# Design review of a minibinder against bacterial gluconokinase

The surface of bacterial gluconokinase covered by the binder included a loop with its preceding helix, and a separate helical stretch offering both nonpolar and polar side chains. The binder was a 75-residue miniprotein with three helices.

Target sequence: MMAQEQSSKICIIMGVSGSGKSTIGKLLSQELGWQFYDGDDFHPLENVEKMKQGIALNDADREPWLKALRRLIDNLQTQQENGIIACSALKENYRELLQGNDDNIIFIYLQGSFETIRKRLLHREGHFMKENLLNSQLETLETPHNAIVVDISLSPQEMVDKIIAYLQPKFDGYPL

Starting binder: SKKFSKFSSEFRKEIYELILENLTQYLKTNYGSADEKQVKELVNGFMDYLDSLPFEDEEEVREQVRKDLFDIFQD

Here is the predicted structure of the unmutated complex.
């Protein structure tokens, strides 16, 4: 059994609302030729309806969502395909569930100061609640232990270049 | 149409508690904890925002709150 048959690379891009997860994920997808997945698309319909009713999801509601993301990762690995997933699963136990002991799953944390993120949100329609929530998100977020940290004050292309540079040593020596 | 502040105190309390409960749960679930003082400040800001909008009835207020919370939750 060749270990390299199971060497799919999965990047999970995380950060608070307004940090640019989708923007960076799509640019990275374009540069690497890897498929981009928005983690929010994997919620069961029950969760989507609950959120539409203004009801916050609890841990039990998120269990099938996290299982769906884990299945996505497992499928990519079985098919020997790489992938980029934008996901705001910021609690450590959620990250541990997605990663397990798999060194081929890389978390990328888009880190920015409150002021930088606030400025980005001011240019969006309907941003009032997201701006007010931003302070709480930044004070609540625990710094991820195992994530590659990328400063969002860089341009999107500079961020992508840094991410690719971090990924290059982890790919060397493996045929893809 | 009328301002949110013109609705009954019972209704406004209902809306306050709805927002407080759901933002608290959202922060706990997504970020591991929810600071009570911070959440209450967010809720008060939300209530002030609602007072800036005209509404025909209580159902329009509920729809606006549902829409705004949904925008937060689908990040």
């Amino acid at each position: 059994m060749m270990a390299q048959e199971q060497s799919s690379k999965i990047c999970i891009i995380m950060g608070v609302s307004g940090s640019g997860k989708s923007t960076i994920g799509k640019l990275l997808s374009q540069e690497l030729g890897w498929q981009f997945y928005d983690g929010d698309d994997f919620h069961p319909l029950e969760n989507v309806e609950k959120m539409k009713q203004g009801i916050a999801l609890n841990d039990a509601d998120r269990e099938p969502w996290l299982k769906a993301l884990r299945r996505l990762i497992d499928n990519l690995q079985t098919q020997q395909e790489n992938g980029i997933i934008a996901c705001s699963a910021l609690k450590e136990n959620y990250r541990e569930l997605l990663q397990g002991n798999d060194d081929n799953i890389i978390f990328i944390y888009l880190q920015g100061s409150f002021e930088t993120i606030r400025k980005r949100l001011l240019h969006r329609e309907g941003h009032f609640m997201k701006e007010n929530l931003l302070n709480s998100q930044l004070e609540t977020l625990e710094t991820p232990h195992n994530a590659i940290v990328v400063d969002i004050s860089l341009s999107p292309q500079e961020m992508v270049d840094k991410i690719i540079a971090y990924l290059q040593p982890k790919f060397d020596g493996y045929p893809l | 149409s009328k301002k949110f502040s013109k609705f009954s105190s019972e209704f406004r309390k209902e809306i306050y508690e709805l927002i407080l409960e759901n933002l608290t749960q959202y922060l706990k679930t997504n970020y591991g904890s929810a600071d009570e003082k911070q959440v209450k400040e967010l809720v008060n800001g939300f209530m002030d925002y609602l007072d800036s909008l005209p509404f025909e009835d209580e159902e329009e207020v509920r729809e606006q709150v549902r829409k705004d919370l949904f925008d937060i939750f689908q990040d």

Initially, binder helices 1 and 3 met the target between Met51 and Arg62, while helix 2 lay against target residues from Phe128 to Glu139. All structures and outcomes here were computed rather than measured, and real binding may differ.

## 1. Aspartate 71 to lysine and isoleucine 72 to proline

After substitution of aspartate 71 to lysine and isoleucine 72 to proline, the binder was predicted to bind far more loosely than the starting design. Binder Ile72 had rested on target Met129, and Asp71 had grazed target Lys130, but the variant could not be placed reliably. Proline may have disrupted helix 3, or lysine may have repelled Lys130; the effects could not be separated.

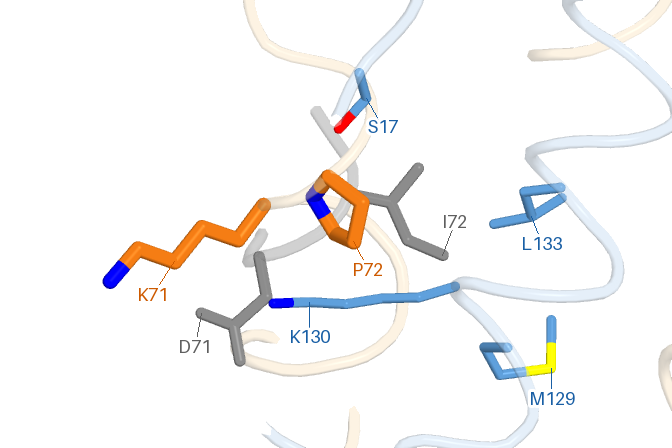
Isoleucine 72 to proline and aspartate 71 to lysine near target Met129 and Lys130, with old side chains gray, new ones orange and target residues blue. Each close-up shows one of several predicted models, with close polar atoms joined by dashes; a bond that most other predictions lack is treated as absent in the text.

## 2. Leucine 69 to tyrosine

Predicted binding after leucine 69 to tyrosine was far worse than that of the running best, still the starting design. Binder Leu69 had lain against target Gly54, and with tyrosine no dependable binding arrangement emerged. Glycine lets a neighbor approach the backbone closely, perhaps leaving no room for a ring.

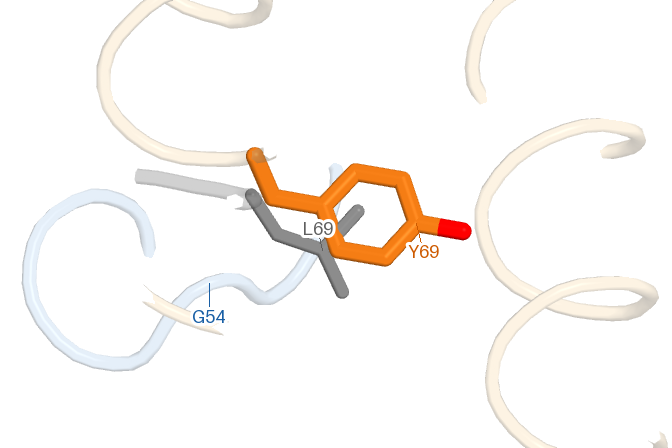
Leucine 69 to tyrosine beside target Gly54.

## 3. Phenylalanine 70 to tyrosine

Incorporating phenylalanine 70 to tyrosine boosted predicted affinity, making this the running best. Both rings lay against target Met51 and Lys52, and binder Asp75 gained a salt bridge to target Lys21. The hydroxyl may have suited the polar surroundings of Lys52, though it formed no identified hydrogen bond.

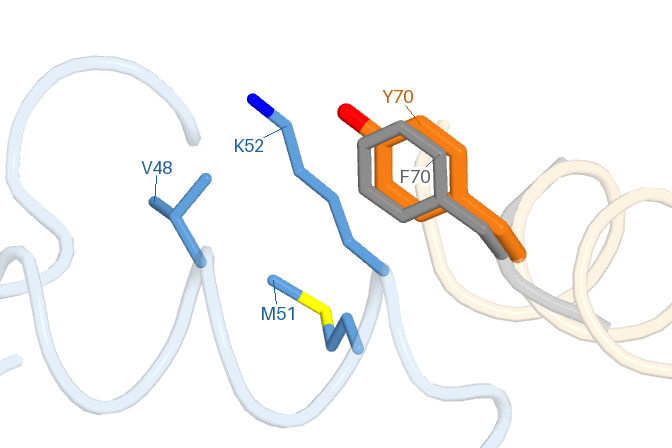
Phenylalanine 70 to tyrosine with target Val48, Met51 and Lys52.

## 4. Leucine 42 to aspartate

The leucine 42 to aspartate variant was predicted to engage the target more strongly than the running best did, and replaced it. Leucine had touched target Asn132 and Leu133, whereas aspartate kept only Asn132. Binder Leu23 gained contact with target Met129 and Leu133, and binder Leu27 with target Gln137, although the bridge to target Lys21 disappeared. A smaller, polar residue in helix 2 may have let helix 1 settle closer.

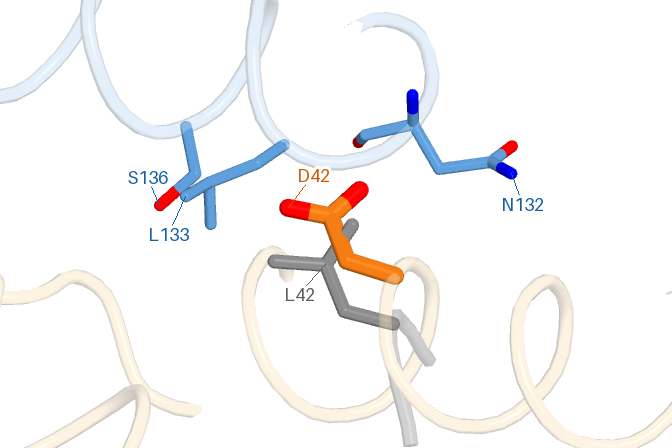
Leucine 42 to aspartate with target Asn132, Leu133 and Ser136.

## 5. Glutamine 25 to glutamate

Glutamine 25 to glutamate was expected to leave affinity intact, and was not kept. These similarly shaped side chains both lay on target Ala56 and Asn58, suggesting that shape mattered more than charge. The bridge to target Lys21 returned while some packing elsewhere was lost.

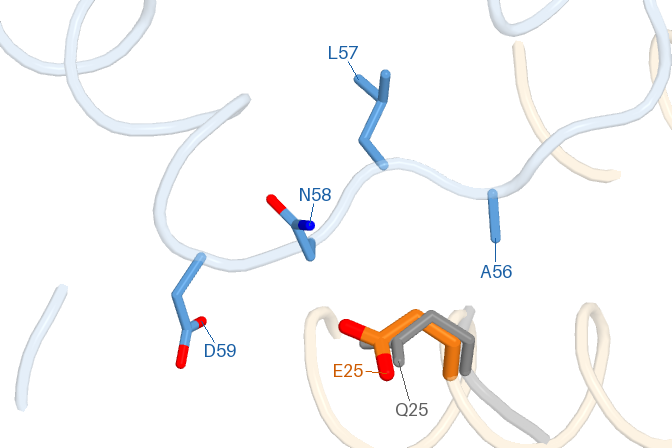
Glutamine 25 to glutamate beside target Ala56 and Asn58.

## 6. Arginine 66 to asparagine

After arginine 66 to asparagine, the binder was predicted to bind more loosely, so arginine stayed. Both residues touched target Gln53, while binder Leu23 lost target Met129 and binder Asp42 gained target Leu133. Arginine's reach or charge may have mattered.

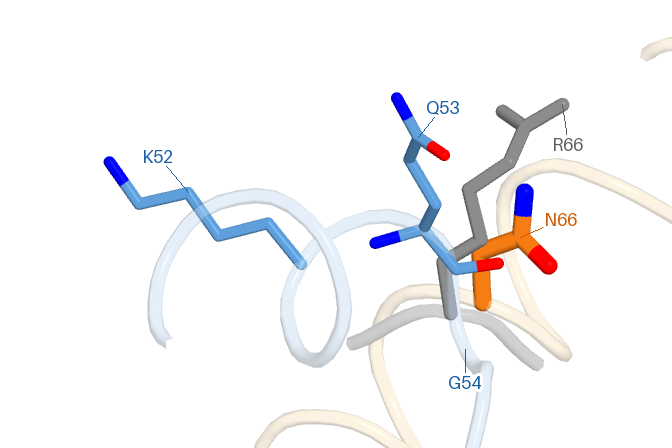
Arginine 66 to asparagine beside target Gln53.

## 7. Threonine 29 to serine

Modelled binding after threonine 29 to serine was on par with that of the running best, which stood. Serine retained the hydrogen bond to the target's Leu57 backbone, and hydrogen bonds replaced packing at target Arg62 and Tyr94. The shared hydroxyl seemed more important than threonine's methyl group.

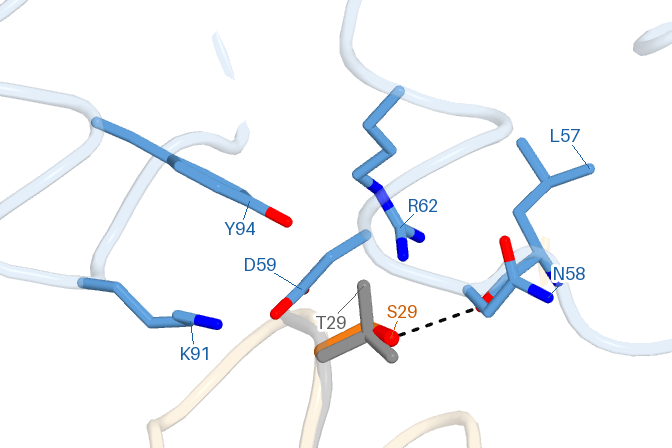
Threonine 29 to serine among target Leu57, Asn58, Arg62 and Tyr94.

## 8. Leucine 18 to histidine and glutamine 25 to glutamate

Incorporating leucine 18 to histidine and glutamine 25 to glutamate did not appreciably alter predicted affinity, and neither was kept. Binder Leu18 had lacked a steady partner, whereas histidine hydrogen-bonded to the target's Gly54 backbone. Binder Glu25 again lay on target Ala56 and Asn58. The new bond may merely have replaced one to water.

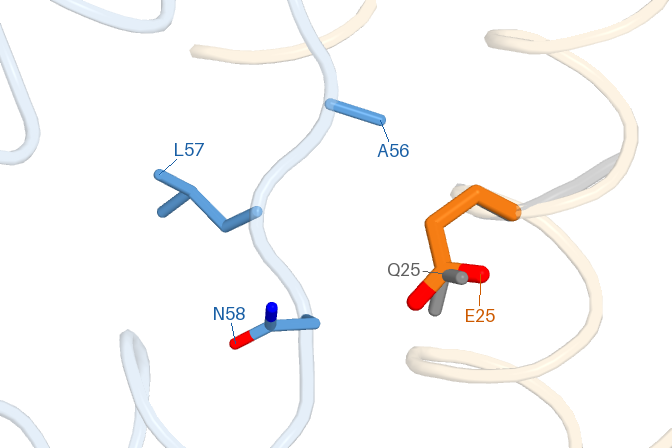
Glutamine 25 to glutamate with target Ala56, Leu57 and Asn58.

## 9. Arginine 66 to tyrosine

The arginine 66 to tyrosine variant was modelled as engaging the target far less strongly than the running best did, and was dropped. Tyrosine still touched target Gln53; binder Leu23 lost target Met129, and the bridge to target Lys21 reappeared. These shifts did not explain so large a loss, though tyrosine, like asparagine, lacks arginine's charge and flexible reach.

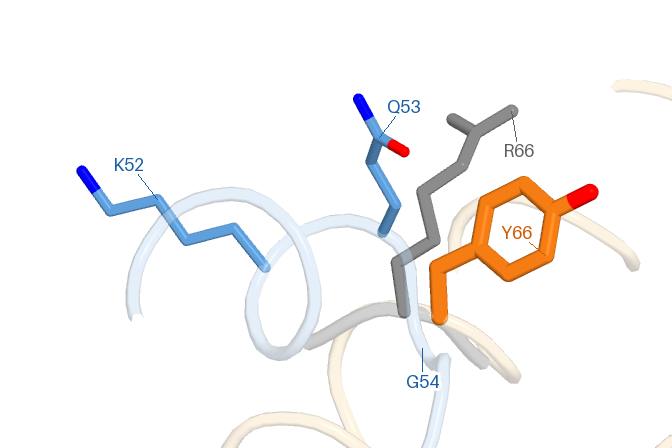
Arginine 66 to tyrosine near target Lys52, Gln53 and Gly54.

## 10. Leucine 27 to phenylalanine and lysine 67 to glutamate

Together, leucine 27 to phenylalanine and lysine 67 to glutamate were expected to raise affinity, and both entered the running best. Binder Leu27 had touched target Leu133 and Gln137; the broader ring lay along target Ser136, Gln137 and Thr140. Binder Tyr26 and Gln38 gained hydrogen bonds to target Gln137 and Thr140, respectively, while some packing nearby was lost. Neither residue at binder position 67 steadily touched the target, but an indirect effect remained possible, so neither substitution earned sole credit.

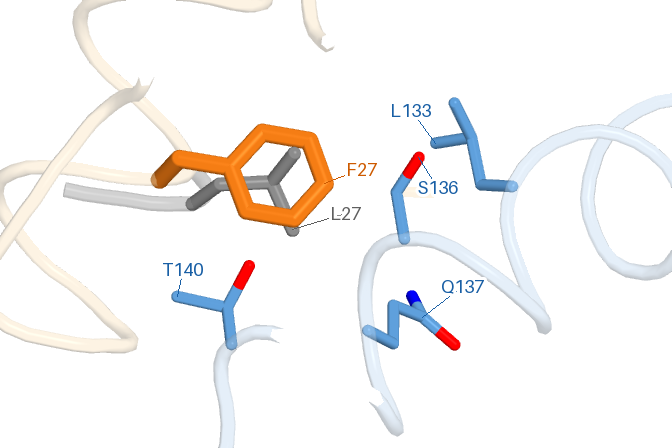
Leucine 27 to phenylalanine with target Leu133, Ser136, Gln137 and Thr140.

## 11. Threonine 29 to serine

After threonine 29 to serine in the updated design, the binder was expected to bind as before, and threonine stayed. Serine preserved the bond to the target's Leu57 backbone and added side-chain hydrogen bonds to target Asp59, Arg62 and Tyr94. These may only have offset the lost packing on Arg62.

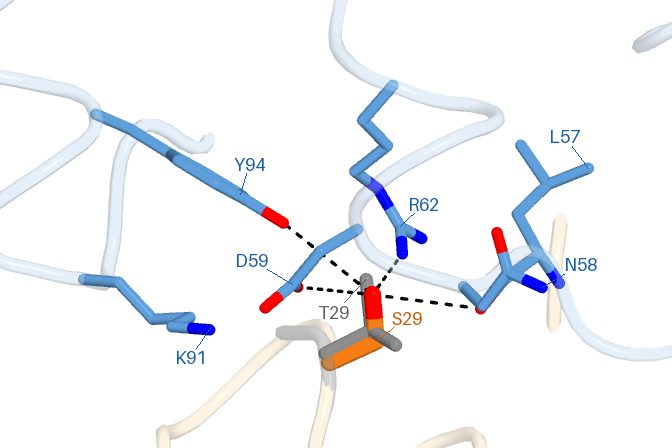
Threonine 29 to serine among target Leu57, Asp59, Arg62 and Tyr94.

## 12. Glycine 45 to isoleucine

Computed binding after glycine 45 to isoleucine matched that of the running best, which was retained. Glycine had only grazed target Met129 and Asn132, whereas isoleucine pressed on Asn132. Binder Asp71 gained target His127, but binder Tyr49 and Asp68 lost target Met129. The added bulk apparently traded some contacts for others.

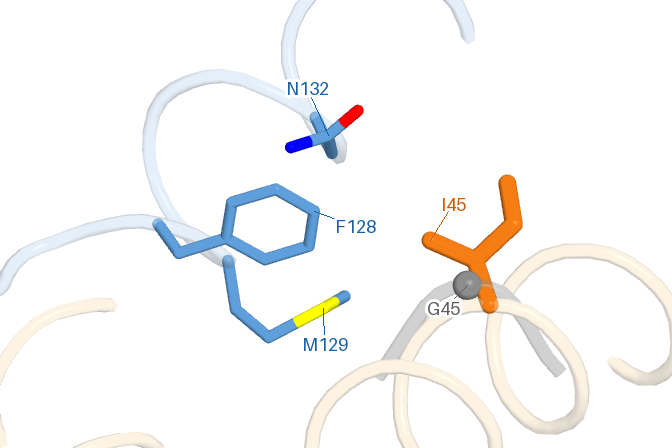
Glycine 45 to isoleucine near target Phe128, Met129 and Asn132.

## 13. Arginine 66 to histidine

Incorporating arginine 66 to histidine reduced predicted affinity, and the variant was set aside. Contact with target Gln53 persisted, so the contacts offered no explanation. Histidine is shorter and mostly uncharged, again suggesting a role for arginine's length or charge.

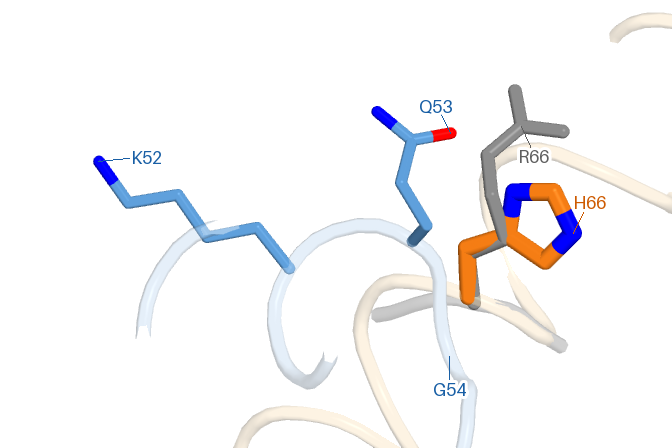
Arginine 66 to histidine beside target Gln53.

## 14. Phenylalanine 73 to tryptophan

The phenylalanine 73 to tryptophan variant was predicted to engage the target less strongly than the running best did, and was not kept. Phenylalanine had nestled among target Met51, Gly54, Ile55 and Ala56; tryptophan reached Leu57 but lost Gly54 and Ile55. Binder Leu69 also lost target Gly54, and binder Asn22 moved its hydrogen bond from the target's Ala56 backbone to that of Gly54. The larger ring probably disturbed a close fit.

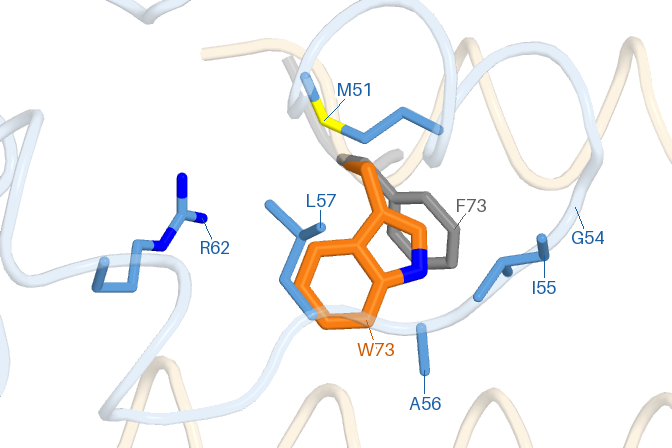
Phenylalanine 73 to tryptophan with target Met51 and the Gly54 to Leu57 loop segment.

## 15. Aspartate 71 to serine

Aspartate 71 to serine was expected to leave affinity essentially unchanged, and aspartate stayed. It had only brushed target Gly126, His127 and Lys130, and serine brushed Lys130 alone. The negative charge therefore seemed dispensable at this edge.

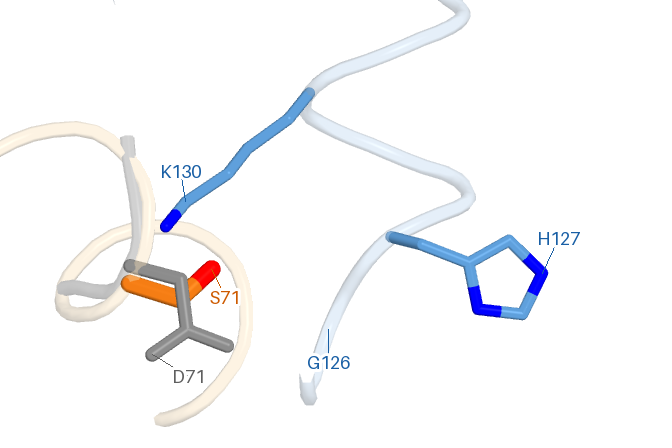
Aspartate 71 to serine near target Gly126, His127 and Lys130.

## 16. Glutamine 38 to lysine

After glutamine 38 to lysine, the binder was predicted to bind about as tightly, and the running best stood. Glutamine had touched target Ser136 and hydrogen-bonded to Glu139 and Thr140. Lysine exchanged these contacts for a salt bridge to target Glu139, apparently an even trade.

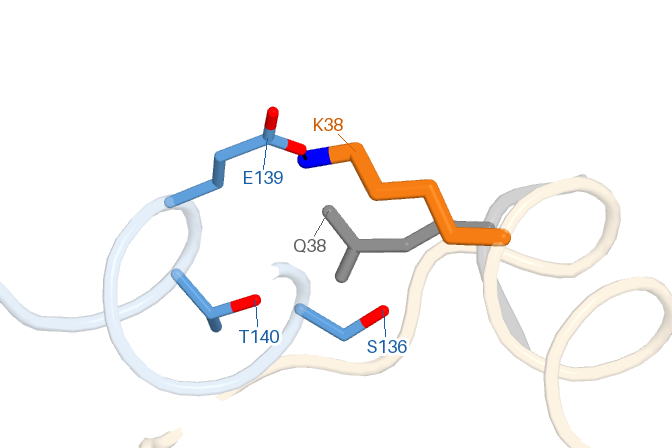
Glutamine 38 to lysine with target Ser136, Glu139 and Thr140.

## 17. Glycine 32 to threonine

Predicted binding after glycine 32 to threonine was worse than that of the running best, so glycine stayed. Both grazed target Lys91, and threonine also brushed target Glu142, but binder Phe27 lost target Thr140. The binder's loop may have needed a backbone conformation that a branched residue adopts poorly.

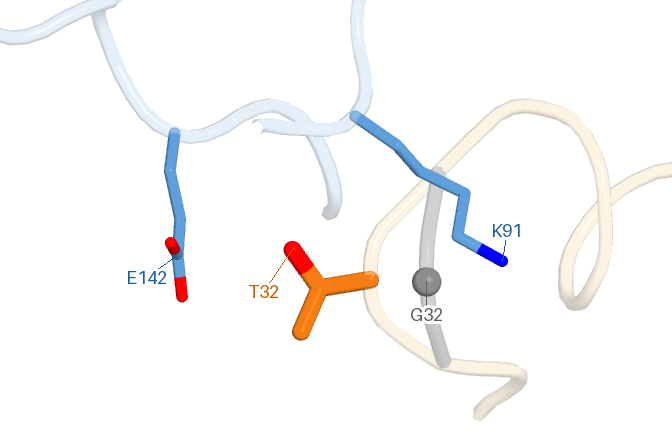
Glycine 32 to threonine near target Lys91 and Glu142.

## The overall best design

Variant 10 was the overall best, with a confidently modelled interface and far better predicted binding than the start. It carried leucine 27 to phenylalanine, leucine 42 to aspartate, lysine 67 to glutamate and phenylalanine 70 to tyrosine.

Final binder: SKKFSKFSSEFRKEIYELILENLTQYFKTNYGSADEKQVKEDVNGFMDYLDSLPFEDEEEVREQVREDLYDIFQD

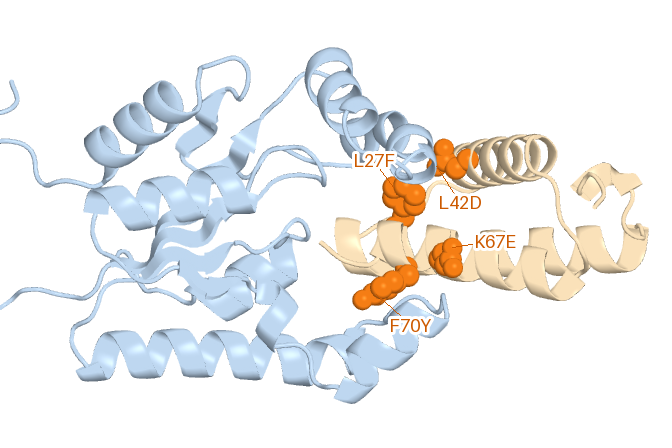
The final complex, with the target pale blue, the binder pale orange and side chains differing from the start as orange spheres.

## What the predictions favor on this target

Around target Met51 to Ala56, the predictions favored a close fit from binder Leu69, Tyr70 and Phe73, with Arg66 beside target Gln53. Binder position 29 accepted either small hydroxyl residue for bonding to the target's Leu57 backbone.

On the other stretch, they favored aspartate over leucine at binder position 42 and, alongside Glu67, phenylalanine at 27 against target Ser136, Gln137 and Thr140. Glutamine or lysine at binder position 38 suited target Glu139. Binder Phe46, Tyr49 and Ile72 covered target Met129 with nonpolar surface, though none was varied alone.

The predictions argued against larger rings at binder positions 69 and 73, replacing Arg66 with asparagine, tyrosine or histidine, threonine at 32, and Lys71 combined with Pro72. An added hydrogen bond or salt bridge did not reliably improve predicted binding.